User: The target is FliW, a flagellar assembly protein from Anaerovorax, or possibly one domain of it. Where does my 91-residue minibinder sit on it?

Target: MKVNTKYFGELEINTEEVLSFTEGLFGFESEKQFILIRFDDDTILCLQSLKESELAFIVMNPFHLFPNYTPMLSNSELQDLDATTSTDLFYYVIAVIHEPFQNTTINLKCPIAVNPEKKKAKQVILENSNYAMRETIVSVEEKEGLSCSY

Starting binder: GEEEEEEEEEYEELIEEFLQLLGRFLALVSGDREINHEEIAEINNEMLDIIIKLKKYRKAALKAFKELAELFKKINPRVYKAIKRIIKALE

Folding the sequences together gives this model.
Amino acid sequence: MKVNTKYFGELEINTEEVLSFTEGLFGFESEKQFILIRFDDDTILCLQSLKESELAFIVMNPFHLFPNYTPMLSNSELQDLDATTSTDLFYYVIAVIHEPFQNTTINLKCPIAVNPEKKKAKQVILENSNYAMRETIVSVEEKEGLSCSY
Amino acid sequence: GEEEEEEEEEYEELIEEFLQLLGRFLALVSGDREINHEEIAEINNEMLDIIIKLKKYRKAALKAFKELAELFKKINPRVYKAIKRIIKALE
Repeated sequence: MKVNTKYFGELEINTEEVLSFTEGLFGFESEKQFILIRFDDDTILCLQSLKESELAFIVMNPFHLFPNYTPMLSNSELQDLDATTSTDLFYYVIAVIHEPFQNTTINLKCPIAVNPEKKKAKQVILENSNYAMRETIVSVEEKEGLSCSY
Repeated sequence: GEEEEEEEEEYEELIEEFLQLLGRFLALVSGDREINHEEIAEINNEMLDIIIKLKKYRKAALKAFKELAELFKKINPRVYKAIKRIIKALE
């Protein structure tokens, strides 16, 4: 099938690549079908709407920057995704790319969870976590280490 | 205690913020200009901020949003869908 994309022009994609959002993204509930397009590697991706070419989120793989990130979904959220455990899922976080790039933020509190086999997706709120909605990609520990100049 | 009954002004302000945010989104998508990723990501973040704050007033917010849903059900399908998403997130 052919999809008009914001950053990559018209692409031919396999229908098996389409992600179906169970309830849509918050604020964008009318758009339930998206594809993931890699920019260069698996770190930064585009979450592109099938129907609206201008609706293209930038997302990142949170584990590359925060290896200890531990999203835990409720039983209801796992059931919506046809998943057994939170570790069965892939996770992506919406990013706001800034200049300089170190100021880029990601939403660790509200990841997009993807069942890669069922092609189902859901944006979840990690209610019992202290993760930030606007976490800079430079960790607090790195910032504190850099400011340690006694 | 009784503080939840006195917090009606706070969740009503959050409902107003939700409606204003939805108006910003509708204005954004009705234009013929390019939409950058920062704009849509910020709408998503702000909507999530409102939802997280409303969970502090869950019972009252649910009642208010269910009433708001009935108002918009036949007036504006996009607003209705957004309200229904909020209701499900608060349940």

Reply: The site spans several strands and their neighbouring loops. The binder's second helix lays nonpolar side chains against target F26, F28, F57 and I125, while salt bridges reach target E23, E127 and R134. All structures and binding outcomes here are computed, not measured. Each variant is compared with the baseline, the best design up to that point.

User: What does I35->Q do? This binder loop residue rests on target E54, and its backbone hydrogen-bonds to target K6 and E54.

Reply: The variant is predicted to bind worse, so I35 stays. Glutamine still touches E54 but loses the backbone bond to it, and binder F25 and I40 lose contact with target F28 and A56, respectively. The branched isoleucine may hold the loop in a shape that seats nearby residues.

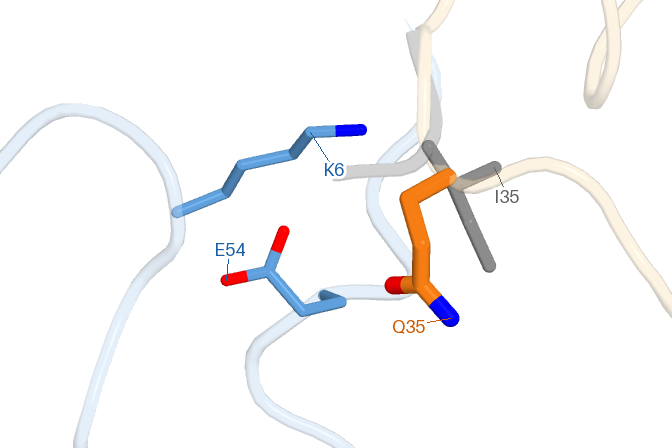
I35->Q beside target K6 and E54, with the old side chain gray, the new one orange and target residues blue. Only one of the repeated predictions is pictured each time, with dashes for its possible hydrogen bonds; some don't hold up in repeat predictions, and the text doesn't count them.

User: In helix 2, binder H37 lies against target I58 and I97 and hydrogen-bonds to the I97 backbone. What about H37->T?

Reply: Predicted affinity is essentially unchanged, and H37 stays. Threonine instead contacts target K6 and Y7, hydrogen-bonding to Y7. The new partners may roughly compensate for the old ones.

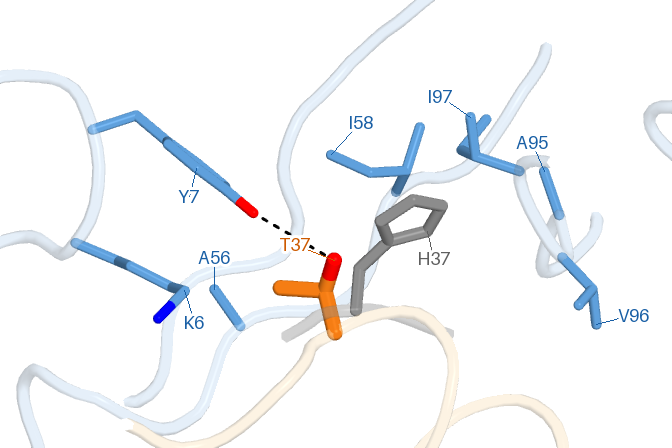
H37->T with target K6, Y7, I58 and I97.

User: And M47->L, where the helix 2 methionine covers target F26 and G27?

Reply: It is expected to make little difference, so the baseline stands. Leucine touches only F26, and binder L48 loses target M133. Either nonpolar side chain seems adequate beside the aromatic ring.

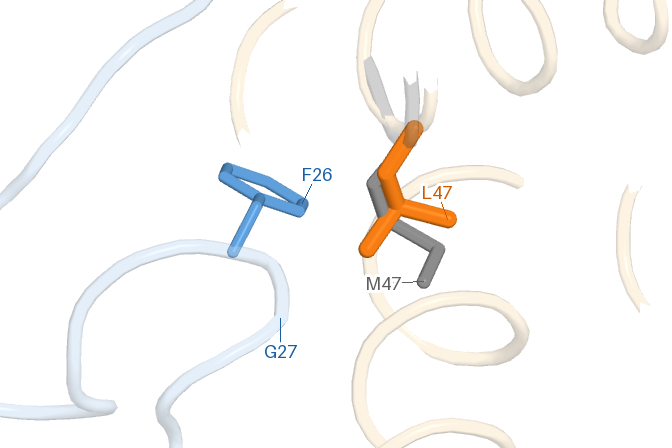
M47->L beside target F26 and G27.

User: Binder A41, in helix 2, only grazes target F57, I94, A95 and V96. How does A41->V fare?

Reply: Predicted affinity falls, and alanine is retained. Valine presses against I94 and V96, but binder H37 trades target I97 for F57, and binder E42 loses its salt bridge to target R134. The extra bulk probably disturbs how the helix sits.

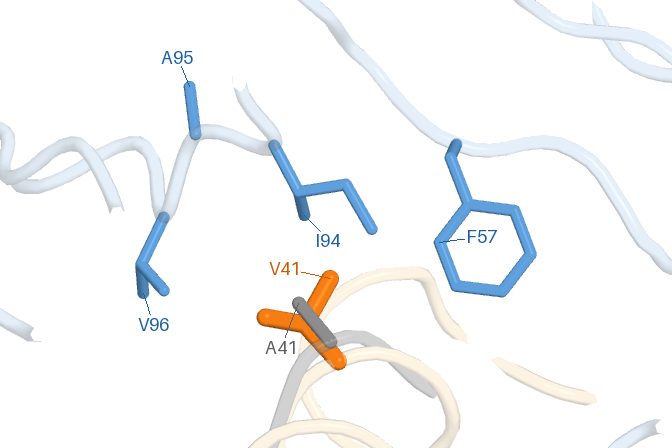
A41->V among target F57, I94, A95 and V96.

User: What about E38->N? This helix 2 glutamate leans on target V96.

Reply: The variant is predicted to bind better and becomes the baseline. Asparagine keeps V96, adds target I97 and hydrogen-bonds to its backbone. Binder H37 gives up its own bond to that backbone for one to target Y7, and binder E42 gains V96. The amide can donate a hydrogen bond, which glutamate cannot, and being neutral it may also suit these nonpolar neighbours.

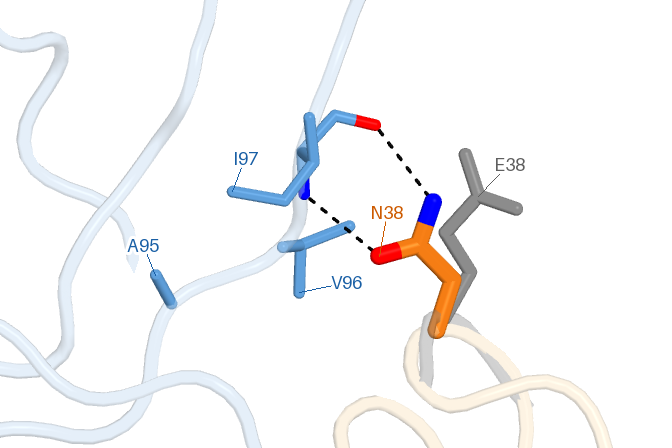
E38->N with target A95, V96 and I97.

User: With binder N38 touching target V96 and I97 and bonded to the I97 backbone, what does N38->V do?

Reply: It is expected to hurt, so N38 stays. Valine retains only V96, although binder L48 and D49 regain target M133 and R134, respectively. Neither valine nor glutamate makes the backbone bond, which suggests that asparagine offers more than the removal of a charge.

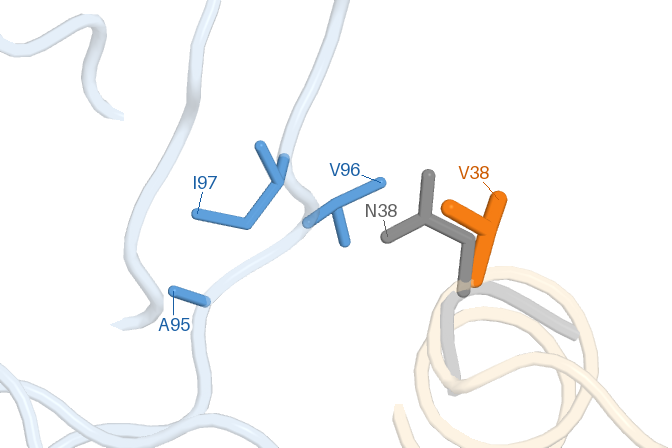
N38->V with target A95, V96 and I97.

User: Binder E42, a turn along the helix, touches target V96 and pairs with target R134. What happens with E42->D?

Reply: Predicted binding holds steady, and E42 remains. The shorter aspartate only brushes V96 and loses the salt bridge, while binder D49 forms one with R134. One acid may be substituting for the other.

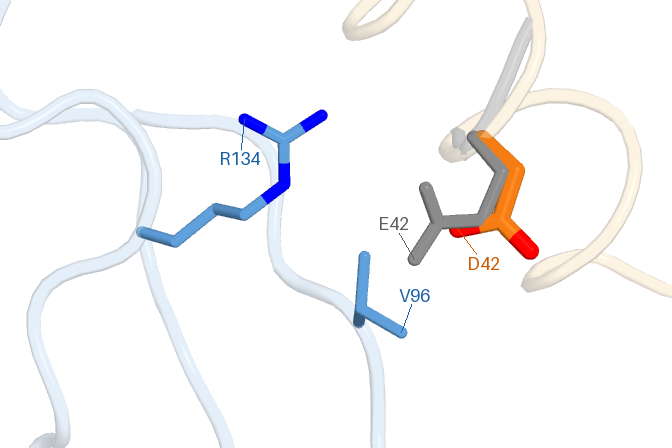
E42->D near target V96 and R134.

User: How about L48->V? This helix 2 leucine nestles against target F26, C110 and I125.

Reply: Predicted affinity drops, so leucine is kept. Valine touches the same residues plus target M133, while binder R85 loses its hydrogen bond to the backbone of target E23. The local contacts do not explain the drop, though a shorter side chain might fit less snugly.

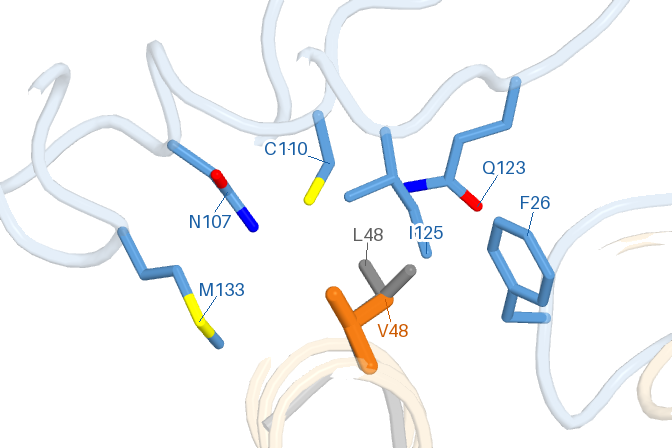
L48->V among target F26, C110, I125 and M133.

User: Binder H37 now touches target Y7 and I58 and hydrogen-bonds to Y7. What does H37->T do on this baseline?

Reply: The variant is predicted to bind about equally well, and H37 stays. Threonine exchanges I58 for target K6, and binder N44 loses target I94. The Y7 bond survives, so the hydroxyl can probably stand in for the histidine ring.

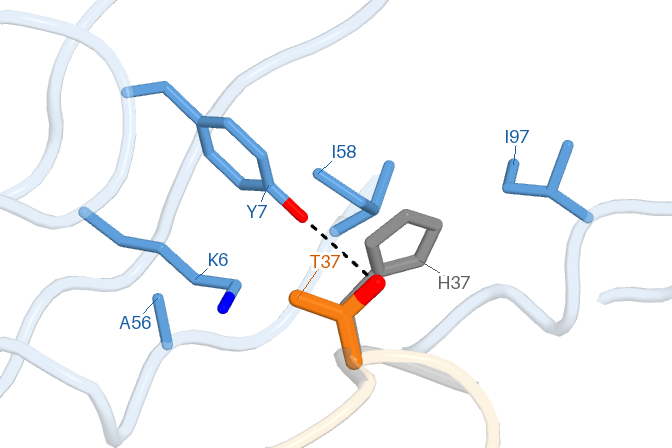
H37->T with target K6, Y7, A56, I58 and I97.

User: Over in helix 1, binder F25 meets target F28. What about F25->I?

Reply: Predicted affinity rises, and I25 joins N38 in the baseline. Isoleucine contacts target G27 in place of F28. A smaller aliphatic side chain may fit more comfortably against this loop, where glycine leaves the backbone accessible, but the exchange of contacts alone does not establish why.

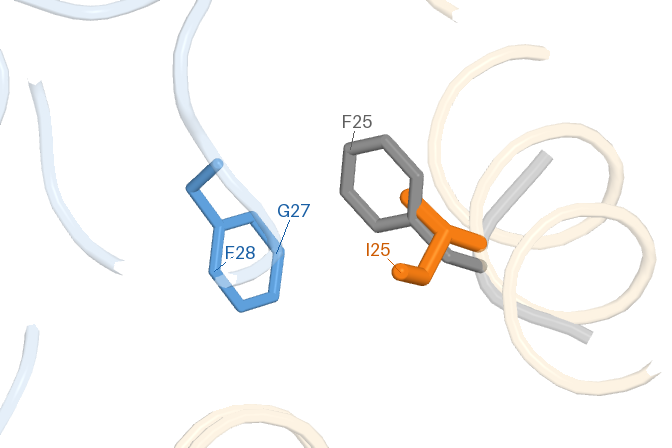
F25->I beside target G27 and F28.

User: Binder K84, in helix 3, has no consistent contact with the target. How does K84->M fare?

Reply: It is expected to be neutral and is not carried forward. Methionine finds no lasting partner either, which probably explains why removing the charge matters little.

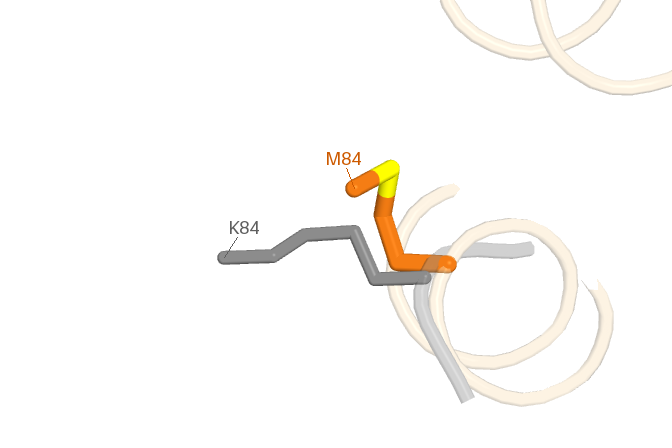
K84->M, with no target residue near enough to draw.

User: With I25 in place, binder L48 still sits against target F26, C110 and I125. What does L48->V do here?

Reply: Predicted affinity is about level this time, and L48 remains. Valine again adds target M133. Binder R58 loses its salt bridge to target E127, binder A89 leaves F26, and binder K88 approaches the similarly charged target K122. These shifts do not explain the milder outcome. The cost of valine may depend on the rest of the design, but it improves neither baseline.

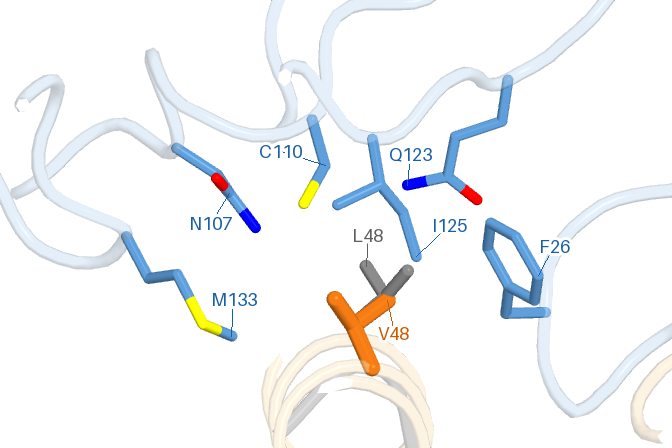
L48->V with target F26, N107, C110, Q123, I125 and M133.

User: And A82->V? This helix 3 alanine makes only glancing contact with target E29.

Reply: The mutation is expected to help, and V82 enters the baseline. Valine rests against E29, plausibly filling spare room beside the nonpolar stem of the glutamate. That may outweigh the apparent costs: binder R58 loses its salt bridge to target E127, binder R85 loses its bonds to the backbone of target E23 and G24, and binder K81 nears the positive target K32.

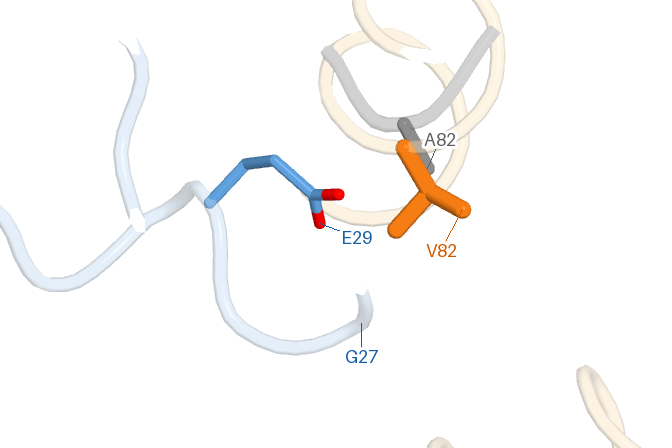
A82->V beside target G27 and E29.

User: What about E7->N, at a helix 1 position that does not stably touch the target?

Reply: No real change in binding is predicted, so E7 stays. Asparagine also makes no persistent contact, so the position likely lies outside the interface.

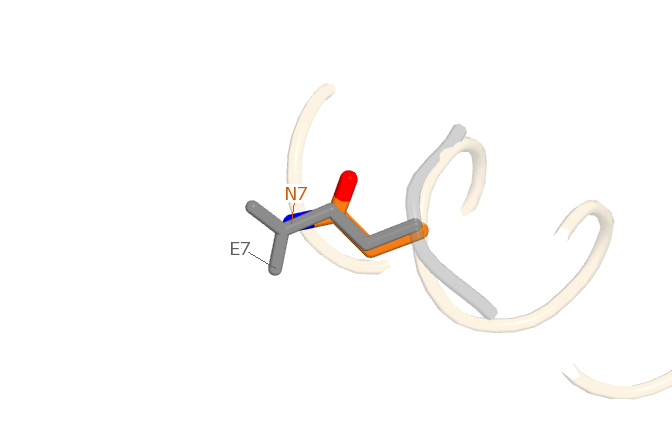
E7->N, with no target residue within drawing range.

User: Binder I40, in helix 2, is tucked against target F28, L55, A56 and F57. What does I40->Q do?

Reply: The variant is predicted to bind far worse, and I40 is kept. Glutamine still touches F28, L55 and F57 and hydrogen-bonds to the backbone of target E54 and A56, while binder I35 loses its backbone bond to E54. The new bonds probably cannot repay the cost of taking a polar amide out of water and placing it in this hydrophobic patch.

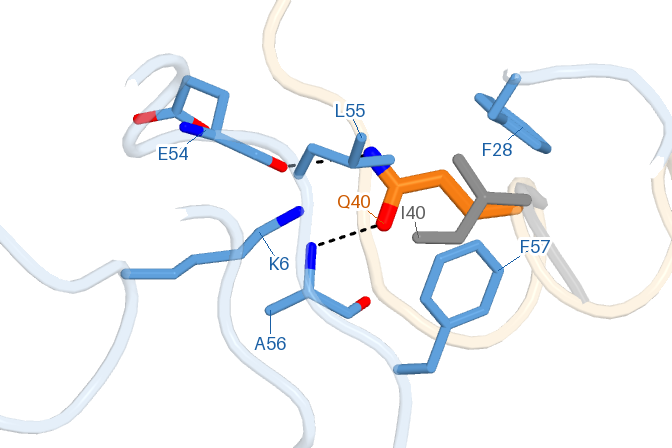
I40->Q among target F28, E54, L55, A56 and F57.

User: Binder M47 now touches only target F26. How does M47->L fare on this baseline?

Reply: Predicted affinity stays much the same, and M47 remains. Leucine preserves the F26 contact, again suggesting that either hydrophobic side chain serves.

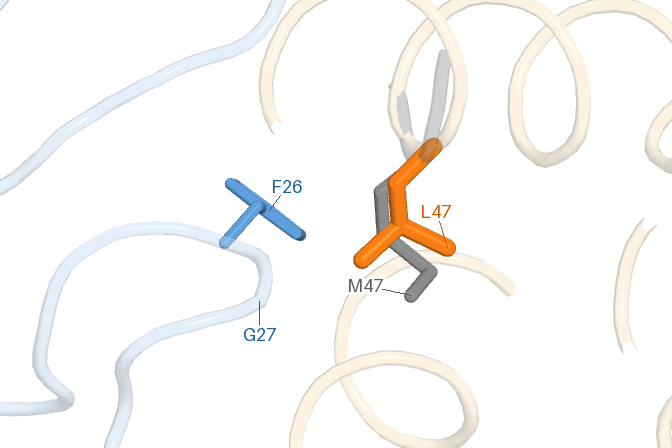
M47->L with target F26 and G27.

User: Which design comes out best overall?

Reply: The one carrying F25->I, E38->N and A82->V. It is predicted to bind far better than the starting design, and its interface is modelled with confidence.

Final binder: GEEEEEEEEEYEELIEEFLQLLGRILALVSGDREINHNEIAEINNEMLDIIIKLKKYRKAALKAFKELAELFKKINPRVYKVIKRIIKALE

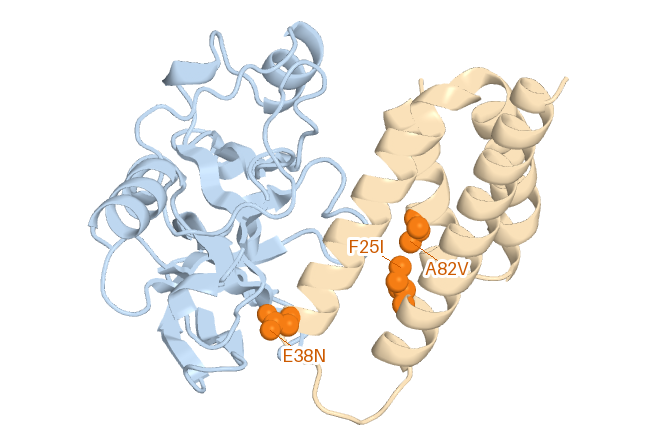
The whole final complex, with the target pale blue, the binder pale orange and the side chains changed by F25->I, E38->N and A82->V as orange spheres.

User: So what does this target want from a binder?

Reply: The predictions favor a nonpolar face on helix 2. Binder I40 belongs against target F28 and L55 through F57, with leucine the safer choice at binder position 48 and methionine or leucine at 47, both beside target F26. Around that core, they favor branched nonpolar side chains: binder I25 by target G27, I35 by target E54 and V82 by target E29.

Polar groups suit particular spots. Asparagine is favored at binder position 38, where it bonds to the backbone of target I97, and histidine or threonine at 37 can reach target Y7. The final model also pairs binder K55 with target E127, and binder R85 and K88 with target E23, though no variant mutates those positions.

The predictions argue against glutamine at binder position 35 and especially 40, and against valine at 38 or 41. Replacing alanine with valine is expected to help at 82 but hurt at 41, so added bulk appears useful only where there is room, and a new contact is no guarantee of higher predicted affinity.